# Nanobody design against a Chitinophaga sancti sigma factor

The target is a sigma-70 family RNA polymerase sigma factor from Chitinophaga sancti, possibly just one domain of it. The site is mostly helical, with adjoining loops, and mixes hydrophobic and polar side chains. The binder is a 120-residue nanobody.

Target sequence: MQEYEDALPPPLEASEQSKFISRAISELPPSEAIAITLYYMNENSVREISKITGLSMANVKIQLYRARKKLETKLAGLL

Starting nanobody: QVQLQESGGGLVQAGGSLRLSCAASGSISRFLTVGWYRQAPGKEREQVAGISIFGGIKYADSVKGRFTISRDNDTVYLQMNSLKPEDTAVYYCAAVVREGSDIEDAKTYWGQGTQVTVSS

Predicted complex (target, then binder):
């Protein structure tokens, strides 16, 4: 039986996909980039991000929402 | 170490529907992307659909309007509607997973595959 890793890989390798995501995050406005990094990469809660950044919890949610919307668009071609 | 397990494949008549699931042996919070791929006998493996950690979605032209990829906290799904005989293939999920604190330390993991057979 063939191992699954012997099959033809996807168009982009894992390192290329991760670099694409990293670049997309770096192109966000600073507050959005910080919020998205703390939330998704460091797995901080909204409350923890609020304490770290000094932004209100409501503002953190806004930054995350804006960041996600922009990243959805930027990463549509990733894959 | 990540293990992926596909389920939901089987035999279905043309025009029918199937829902594939890809479950991970751990939290999918480090999954940067997840894709569904398929390989029919004698053909190259092709990407069918993909979803990023931020919700961006891509479909192959051959399945647009018929297939829908989605994810919840633990599982990635592929809803396949209006199935055609040419959709017959082994379907695999694959994930690009962040292995450490550095996003650039990512690796690809593949599932075992699940057979989908569409009869006319």
């Amino acid at each position: 039986m063939q191992e699954y890793e012997d099959a033809l890989p996807p168009p982009l390798e894992a390192s290329e996909q991760s670099k694409f995501i990293s670049r997309a995050i770096s192109e966000l406005p600073p507050s959005e980039a910080i919020a998205i990094t703390l939330y998704y990469m460091n797995e901080n809660s909204v409350r923890e991000i609020s304490k770290i950044t000094g932004l209100s919890m409501a503002n953190v949610k806004i930054q995350l929402y804006r960041a996600r919307k922009k990243l959805e668009t930027k990463l549509a071609g990733l894959l | 170490q990540v293990q992926l397990q596909e389920s939901g494949g089987g035999l279905v008549q043309a025009g029918g529907s199937l829902r594939l699931s890809c479950a991970a042996s751990g939290s999918i919070s480090r999954f940067l992307t997840v894709g569904w791929y398929r390989q029919a006998p004698g053909k190259e493996r092709e990407q069918v659909a993909g979803i990023s950690i931020f919700g961006g979605i891509k479909y192959a032209d051959s399945v647009k309007g018929r297939f829908t990829i989605s994810r919840d906290n633990d599982t990635v799904y592929l809803q396949m509607n209006s199935l055609k005989p040419e959709d017959t293939a082994v379907y695999y999920c694959a994930a690009v997973v962040r292995e450490g604190s550095d996003i650039e330390d990512a690796k690809t993991y593949w599932g075992q595959g699940t057979q989908v057979t569409v009869s006319s």

Numbering is sequential along each chain, with no antibody scheme applied. Nothing here is measured in a lab: the structures are predicted, and every effect is judged from the modelled interface.

Mutations are always in the nanobody. Each design is compared with the parent sequence, meaning the best so far. The first parent is the starting nanobody, for which no reliable bound structure emerges.

## The end of CDR3

K107S is predicted to strengthen binding. The nanobody now settles into a defined position, with Ser107 just brushing the target's Ala14. So light a contact hardly explains the gain, and removing a long, charged lysine may be what matters. K107S is carried forward.

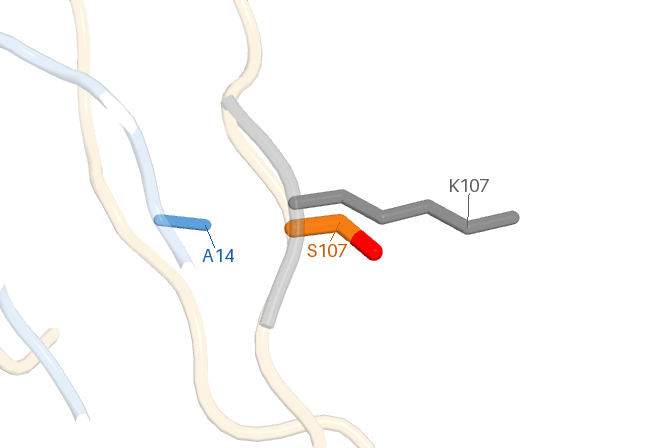
K107S beside target Ala14, with the old side chain in gray, the new one in orange and target residues in blue. Each close-up shows one of several predicted models, with close polar atoms joined by dashes; the description keeps to bonds found in a majority of the models.

## CDR2 and CDR3 along the target's helices

G55Y+I57F is predicted to weaken binding greatly. In the parent, these CDR2 positions only graze the target, Gly55 at Glu72 and Ile57 at Leu79. With aromatic rings at both, no dependable complex is modelled. The loop may lack room for them, or may need the backbone freedom of glycine.

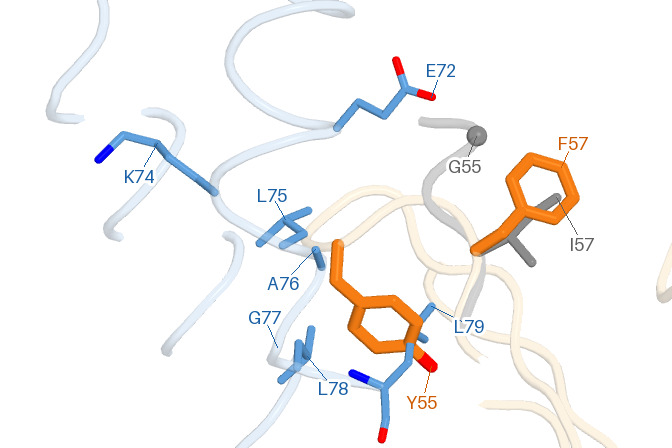
G55Y+I57F overlaid on the parent's pose, with target Glu72 and Lys74 through Leu79.

G56K+I57W+A106L is computed to be strongly unfavorable. The parent's Gly56 and Ile57 lie lightly against the target's C-terminal region, and its Ala106, in CDR3, skims target Ala14 and Ser18. All three side chains grow, and the binding mode becomes uncertain. Crowding is plausible, though it cannot be traced to one position.

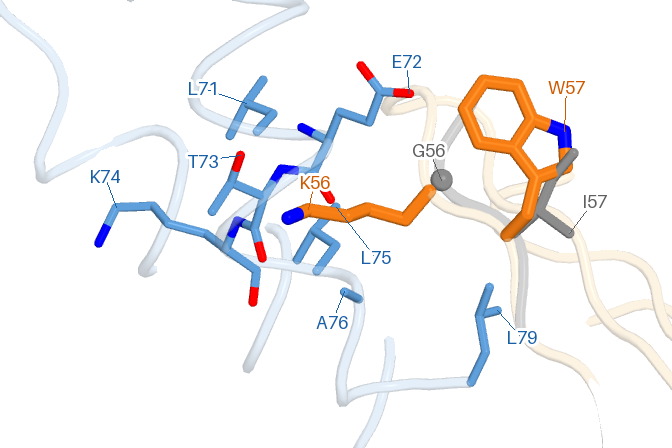
G56K and I57W overlaid on the parent's pose, with target Leu71 through Ala76 and Leu79.

G55K+T108I is predicted to bind worse. The parent's Thr108 packs against target Leu12 and hydrogen-bonds to the backbone of Leu12 and Ala14, and isoleucine has no hydroxyl for such bonds. Lys55 could in principle pair with target Glu72, but no reliable structure emerges to support that. The parent sequence still carries only K107S.

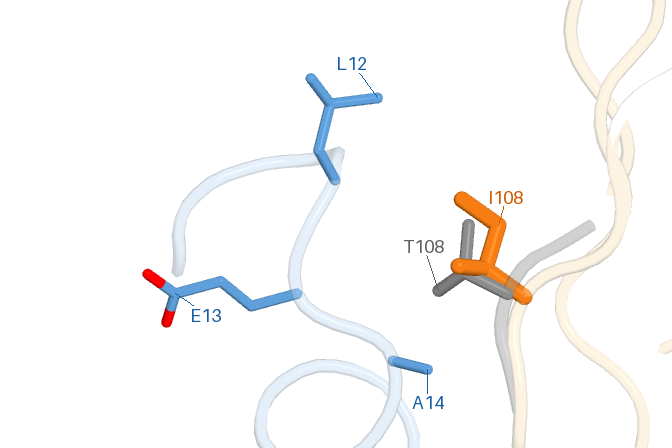
T108I with target Leu12, Glu13 and Ala14.

## CDR1 and the neighboring loops

L32F+G56I is predicted to be neutral. In CDR1, Phe32 keeps the leucine's contacts with target Ser18 and Ile21 and also reaches Met41. Ile56 rests on target Glu72 and Leu75, where glycine made little contact. The nanobody's Thr33 picks up target Leu78, while its Glu104 trades packing against Lys19 for a backbone hydrogen bond with Ser18. More contact brings no net advantage here, and neither mutation is kept.

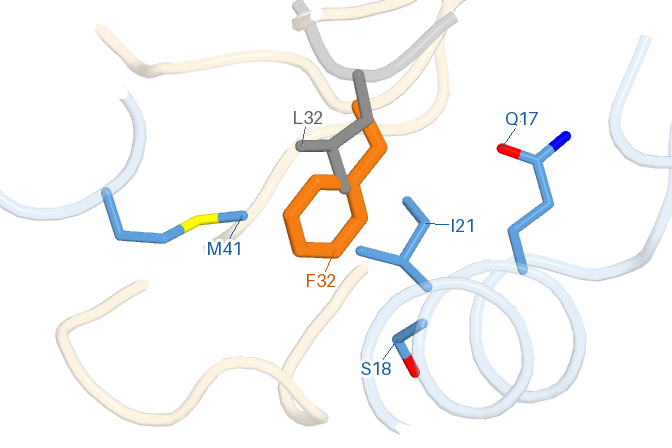
L32F with target Gln17, Ser18, Ile21 and Met41.

S101T+T108S is computed to be favorable. At position 101 in CDR3, serine only skims target Met41 and Asn42, whereas threonine, with its extra methyl group, packs against Asn42. Ser108 stays against target Leu12 but lacks the backbone hydrogen bonds of Thr108, so those bonds appear dispensable. Either mutation could supply the gain, and both join the parent sequence.

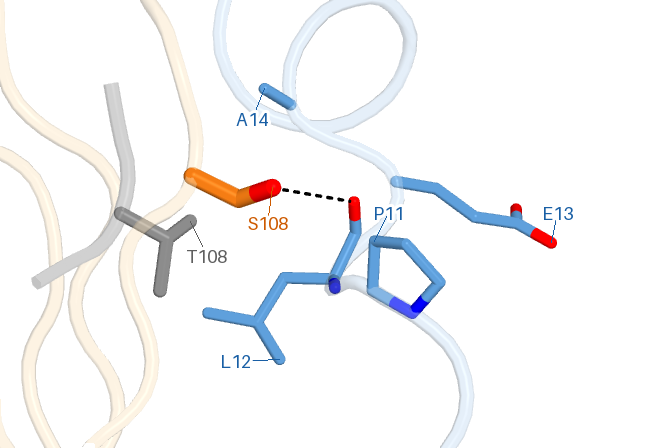
T108S with target Pro11 through Ala14.

S52T+G55D+E104R is predicted to bind better. In CDR2, Thr52 extends the serine's contact with target Leu75 to include Leu79, a sensible use of a methyl group among leucines. The nanobody's Thr33 also gains target Leu78. Asp55, like the glycine before it, only grazes target Glu72.

In CDR3, Arg104 gives up the glutamate's packing against target Lys19 and Ser22 and its hydrogen bond to Ser22, leaving faint contact with Ser18 and Ser22. The added leucine packing is a plausible source of the gain, but no mutation is isolated. All three are carried forward.

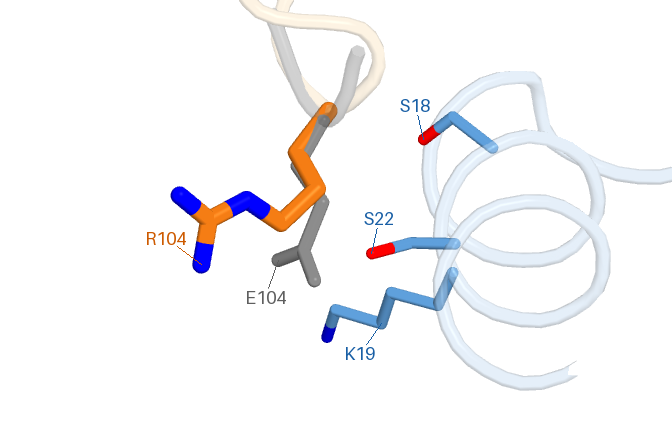
E104R with target Ser18, Lys19 and Ser22.

## CDR2, the hydrophobic patch and the target's C-terminus

F54Y+G56T is predicted to be strongly deleterious. The parent's Phe54 sits in a hydrophobic patch formed by target Ile36, Tyr40, Leu71 and Leu75. Tyr54 leaves Leu75 and reaches Ile21 and Ile25, which suggests that the ring shifts to accommodate a hydroxyl poorly suited to these surroundings.

Thr56 adds packing against target Glu72 and Leu75, and the nanobody's Ile53 gains Met41. However, Arg98 in CDR3 loses its salt bridge with target Glu43 and its hydrogen bond to the Tyr40 backbone. Those losses may outweigh the new packing.

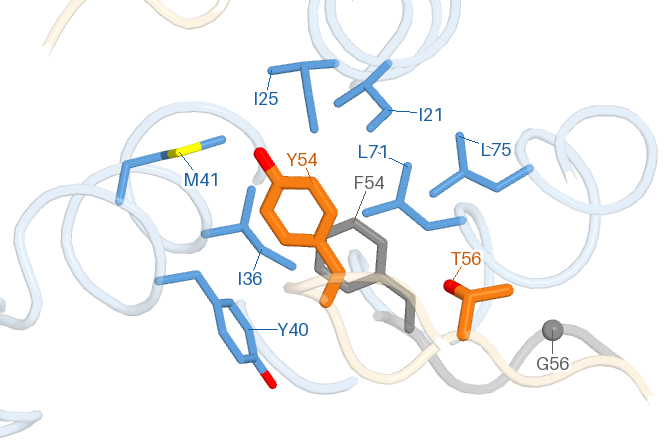
F54Y+G56T with target Ile21, Ile25, Ile36, Tyr40, Met41, Leu71 and Leu75.

K58S+A106K is predicted to bind far worse. Lys58 in CDR2 lies against the target's last residue, Leu79, and hydrogen-bonds to its backbone. Serine is probably too short to do both. Lys106 also puts a long, charged side chain near target Ala14 and Ser18, and the pair leaves no well-defined complex.

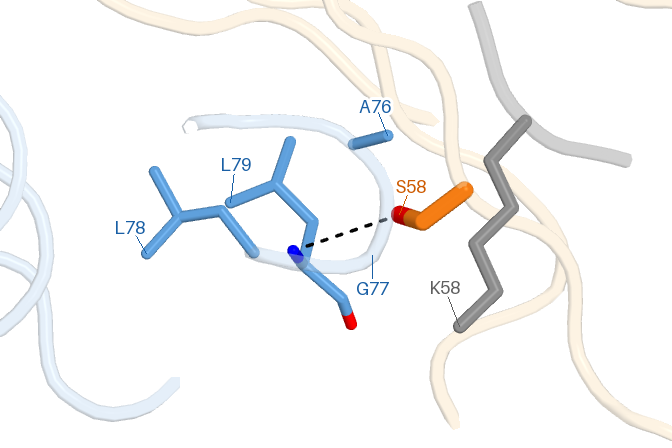
K58S with target Ala76 through Leu79.

T52M alone is computed to be highly unfavorable. Thr52 fits against target Leu75 and Leu79, but with methionine the nanobody has no reliable placement. Although methionine is chemically compatible with leucines, the space seems to suit a short side chain.

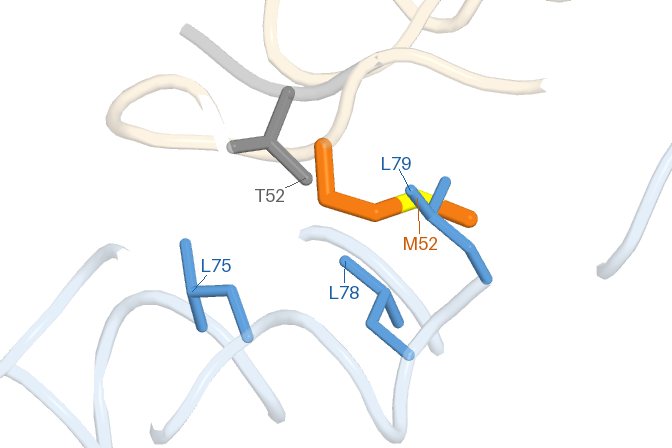
T52M overlaid on the parent's pose, with target Leu75, Leu78 and Leu79.

## The middle of CDR3

D55G+T101S+I103T is predicted to weaken binding. The parent's Ile103 packs against target Ile21, Ser22 and Met41, whereas the smaller, more polar Thr103 holds no consistent contact. Ser101 also loses the threonine's now faint contact with target Met41 and Asn42, and position 55 still only brushes Glu72.

Further away, the nanobody's Thr52 comes off target Leu75, its Trp110 leaves Pro10, and its Arg98 loses the bond to the Tyr40 backbone. Removing a hydrophobic anchor at 103 could explain this loosening, though the two reversions may contribute.

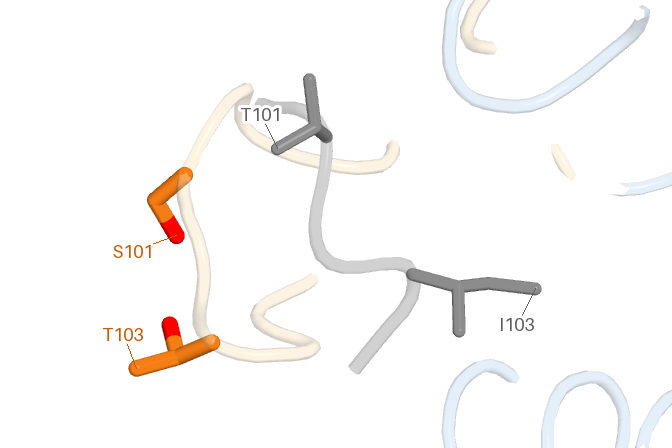
I103T and T101S, with the parent nanobody overlaid on the new pose and no target residue drawn.

## CDR2 against the last helix

F54I+I57V is predicted to be highly deleterious. Isoleucine is hydrophobic but lacks the broad ring that spans target Ile36, Tyr40, Leu71 and Leu75, and no convincing complex is modelled. Since Ile57 only grazes target Leu79, position 54 is the likelier cause.

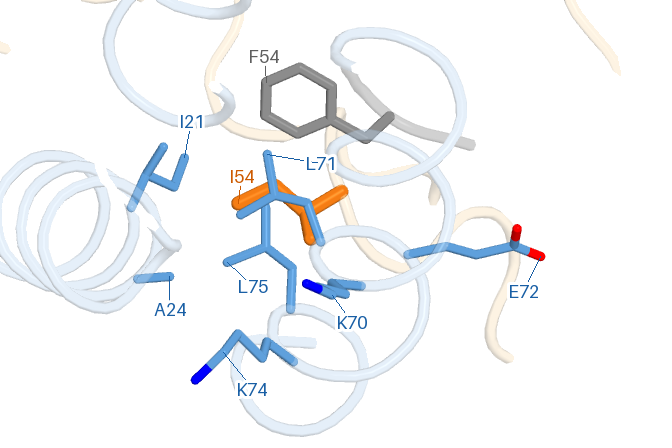
F54I overlaid on the parent's pose, with target Ile21, Ala24, Lys70, Leu71, Glu72, Lys74 and Leu75.

K58E is predicted to weaken binding sharply. Glutamate cannot donate the hydrogen bond that lysine makes to the backbone of target Leu79, and the binding mode becomes uncertain. Its negative charge may also be repelled by the terminal carboxylate, a group that would not be there if the natural protein continues past Leu79.

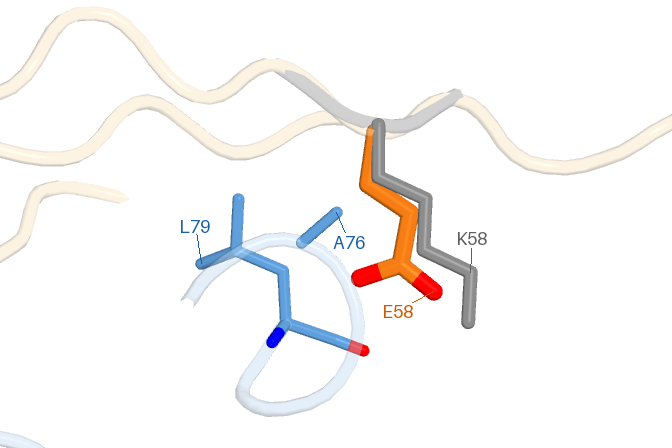
K58E overlaid on the parent's pose, with target Ala76 and Leu79.

K58I+R104T is computed to be unfavorable. Ile58 packs against target Ala76, Leu78 and Leu79, without the lysine's hydrogen bond. Thr104 touches target Ser18 and Ser22 as lightly as arginine does.

The nanobody's Gln47 gains target Leu79 and its Phe54 gains Ile25, but its Thr33 loses Leu78 and Leu79, and its Thr52 loses Leu79. Hydrophobic contact at 58 thus seems only a partial substitute for lysine. The parent sequence stays as it has been since S52T+G55D+E104R.

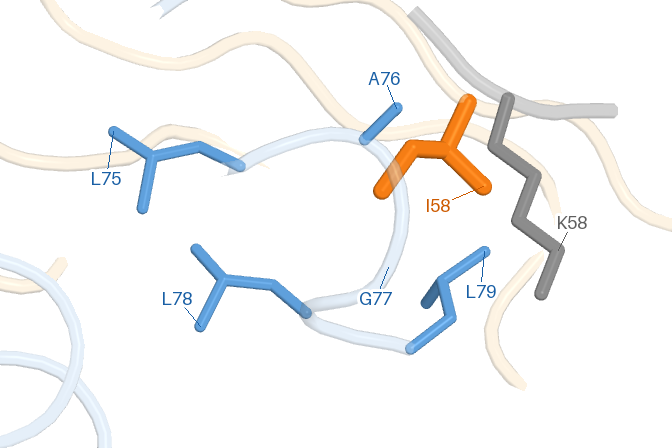
K58I with target Leu75 through Leu79.

## The three loops around Ile21, Tyr40 and Met41 of the target

L32F+I53M is predicted to be beneficial. Phe32 adds target Gln17 to the leucine's contacts with Ser18 and Ile21, and Met53 rests on target Tyr40, as isoleucine does. The nanobody's Ile103 gains a backbone hydrogen bond with target Ser18 while leaving Ser22, and its Trp110 comes off Pro10 and Pro11.

The larger ring may cover the helix more fully, but L32F was neutral alongside G56I, so the credit belongs to the pair. Both mutations enter the parent sequence.

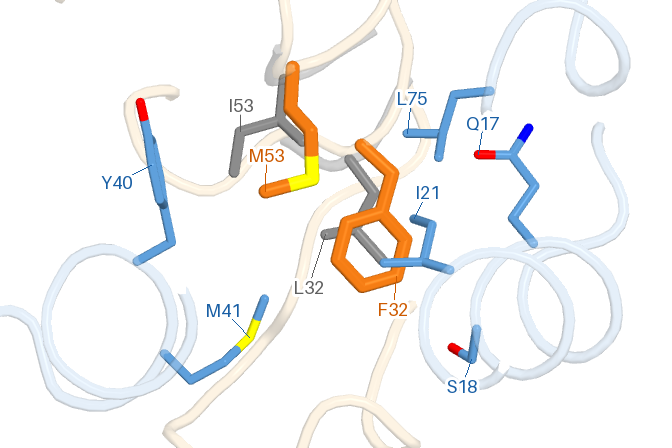
L32F+I53M with target Gln17, Ser18, Ile21, Tyr40, Met41 and Leu75.

T52S+G56I+I103W is predicted to bind much worse. Trp103 keeps target Ile21 and Met41, adds Ser22, Ile25 and Thr37, and hydrogen-bonds to Thr37, but the backbone bond with Ser18 disappears. Ile56 packs against target Glu72. Ser52 gives up the threonine's packing against target Leu75 and Leu79, only brushing Leu78 and Leu79. The bulky additions may displace the nanobody while its hold on the leucines slackens.

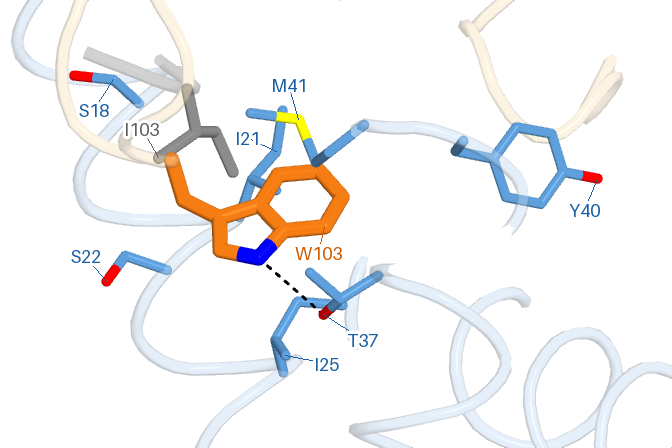
I103W with target Ser18, Ile21, Ser22, Ile25, Thr37, Tyr40 and Met41.

F32V+F54Y is computed to be strongly unfavorable. Valine probably cannot span target Gln17, Ser18 and Ile21 as Phe32 does. Tyrosine again brings a hydroxyl to the hydrophobic patch, where the parent's Phe54 now also contacts target Arg68. No dependable structure emerges to separate the two effects.

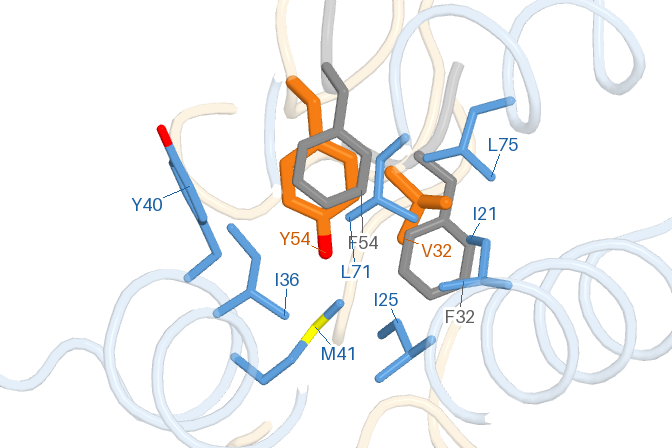
F32V+F54Y with target Ile21, Ile25, Ile36, Tyr40, Met41, Leu71 and Leu75.

## CDR3 beside the target's N-terminal loop

S108I is predicted to weaken binding greatly. Ser108 by now only grazes target Ala14, and Ile108 merely adds a faint contact with Pro11. Elsewhere, the nanobody's Ile103 regains target Ser22, but Arg30 in CDR1 loses its salt bridge with target Glu43. The local contacts do not explain so large an effect, which may reflect a shift of the whole nanobody.

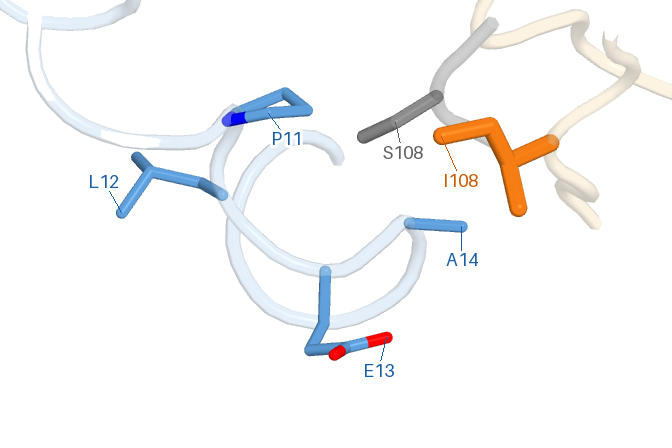
S108I with target Pro11 through Ala14.

## The complex and what the target wants

The best design is the one produced by L32F+I53M. In full it carries L32F+S52T+I53M+G55D+S101T+E104R+K107S+T108S, has a confidently modelled interface, and is predicted to bind far better than the starting nanobody.

Final nanobody: QVQLQESGGGLVQAGGSLRLSCAASGSISRFFTVGWYRQAPGKEREQVAGITMFDGIKYADSVKGRFTISRDNDTVYLQMNSLKPEDTAVYYCAAVVREGTDIRDASSYWGQGTQVTVSS

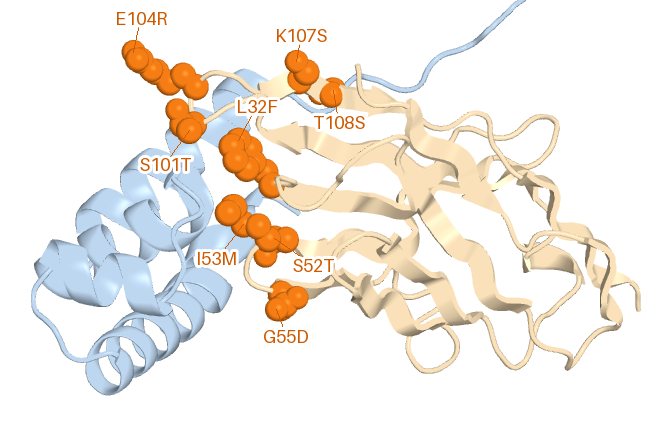
The whole final complex, with the target in pale blue, the nanobody in pale orange and side chains that differ from the start as orange spheres.

The predictions favor a hydrophobic center with closely matched side chains. Phe54 covers the target's Ile36, Tyr40, Leu71 and Leu75, and Met53 lies beside it on Tyr40. Phe32 and Ile103 share target Ile21, with Ile103 also reaching Met41. Compact residues complete the surface: Thr52 against target Leu75 and Leu79, Thr33 against Gln17, Leu78 and Leu79, and Val96 against Ala14 and Gln17.

Around this center, the predictions favor long, positively charged hydrogen-bond donors. Arg30 and Arg98 form salt bridges with target Glu43, Arg98 also bonds to the backbone of Tyr40 and Met41, and Lys58 holds the backbone of Leu79. Small polar residues suit nanobody positions 107 and 108.

The clearest things to avoid, each computed as a single mutation, are methionine at 52, glutamate at 58 and isoleucine at 108. Combined mutations also argue against replacing Phe54 or Ile103, and against added bulk at 106 or, in most combinations, at 55 to 57. Extra contacts are not enough in these models, especially when they come at the cost of the salt bridges to target Glu43 or the packing on its C-terminal leucines.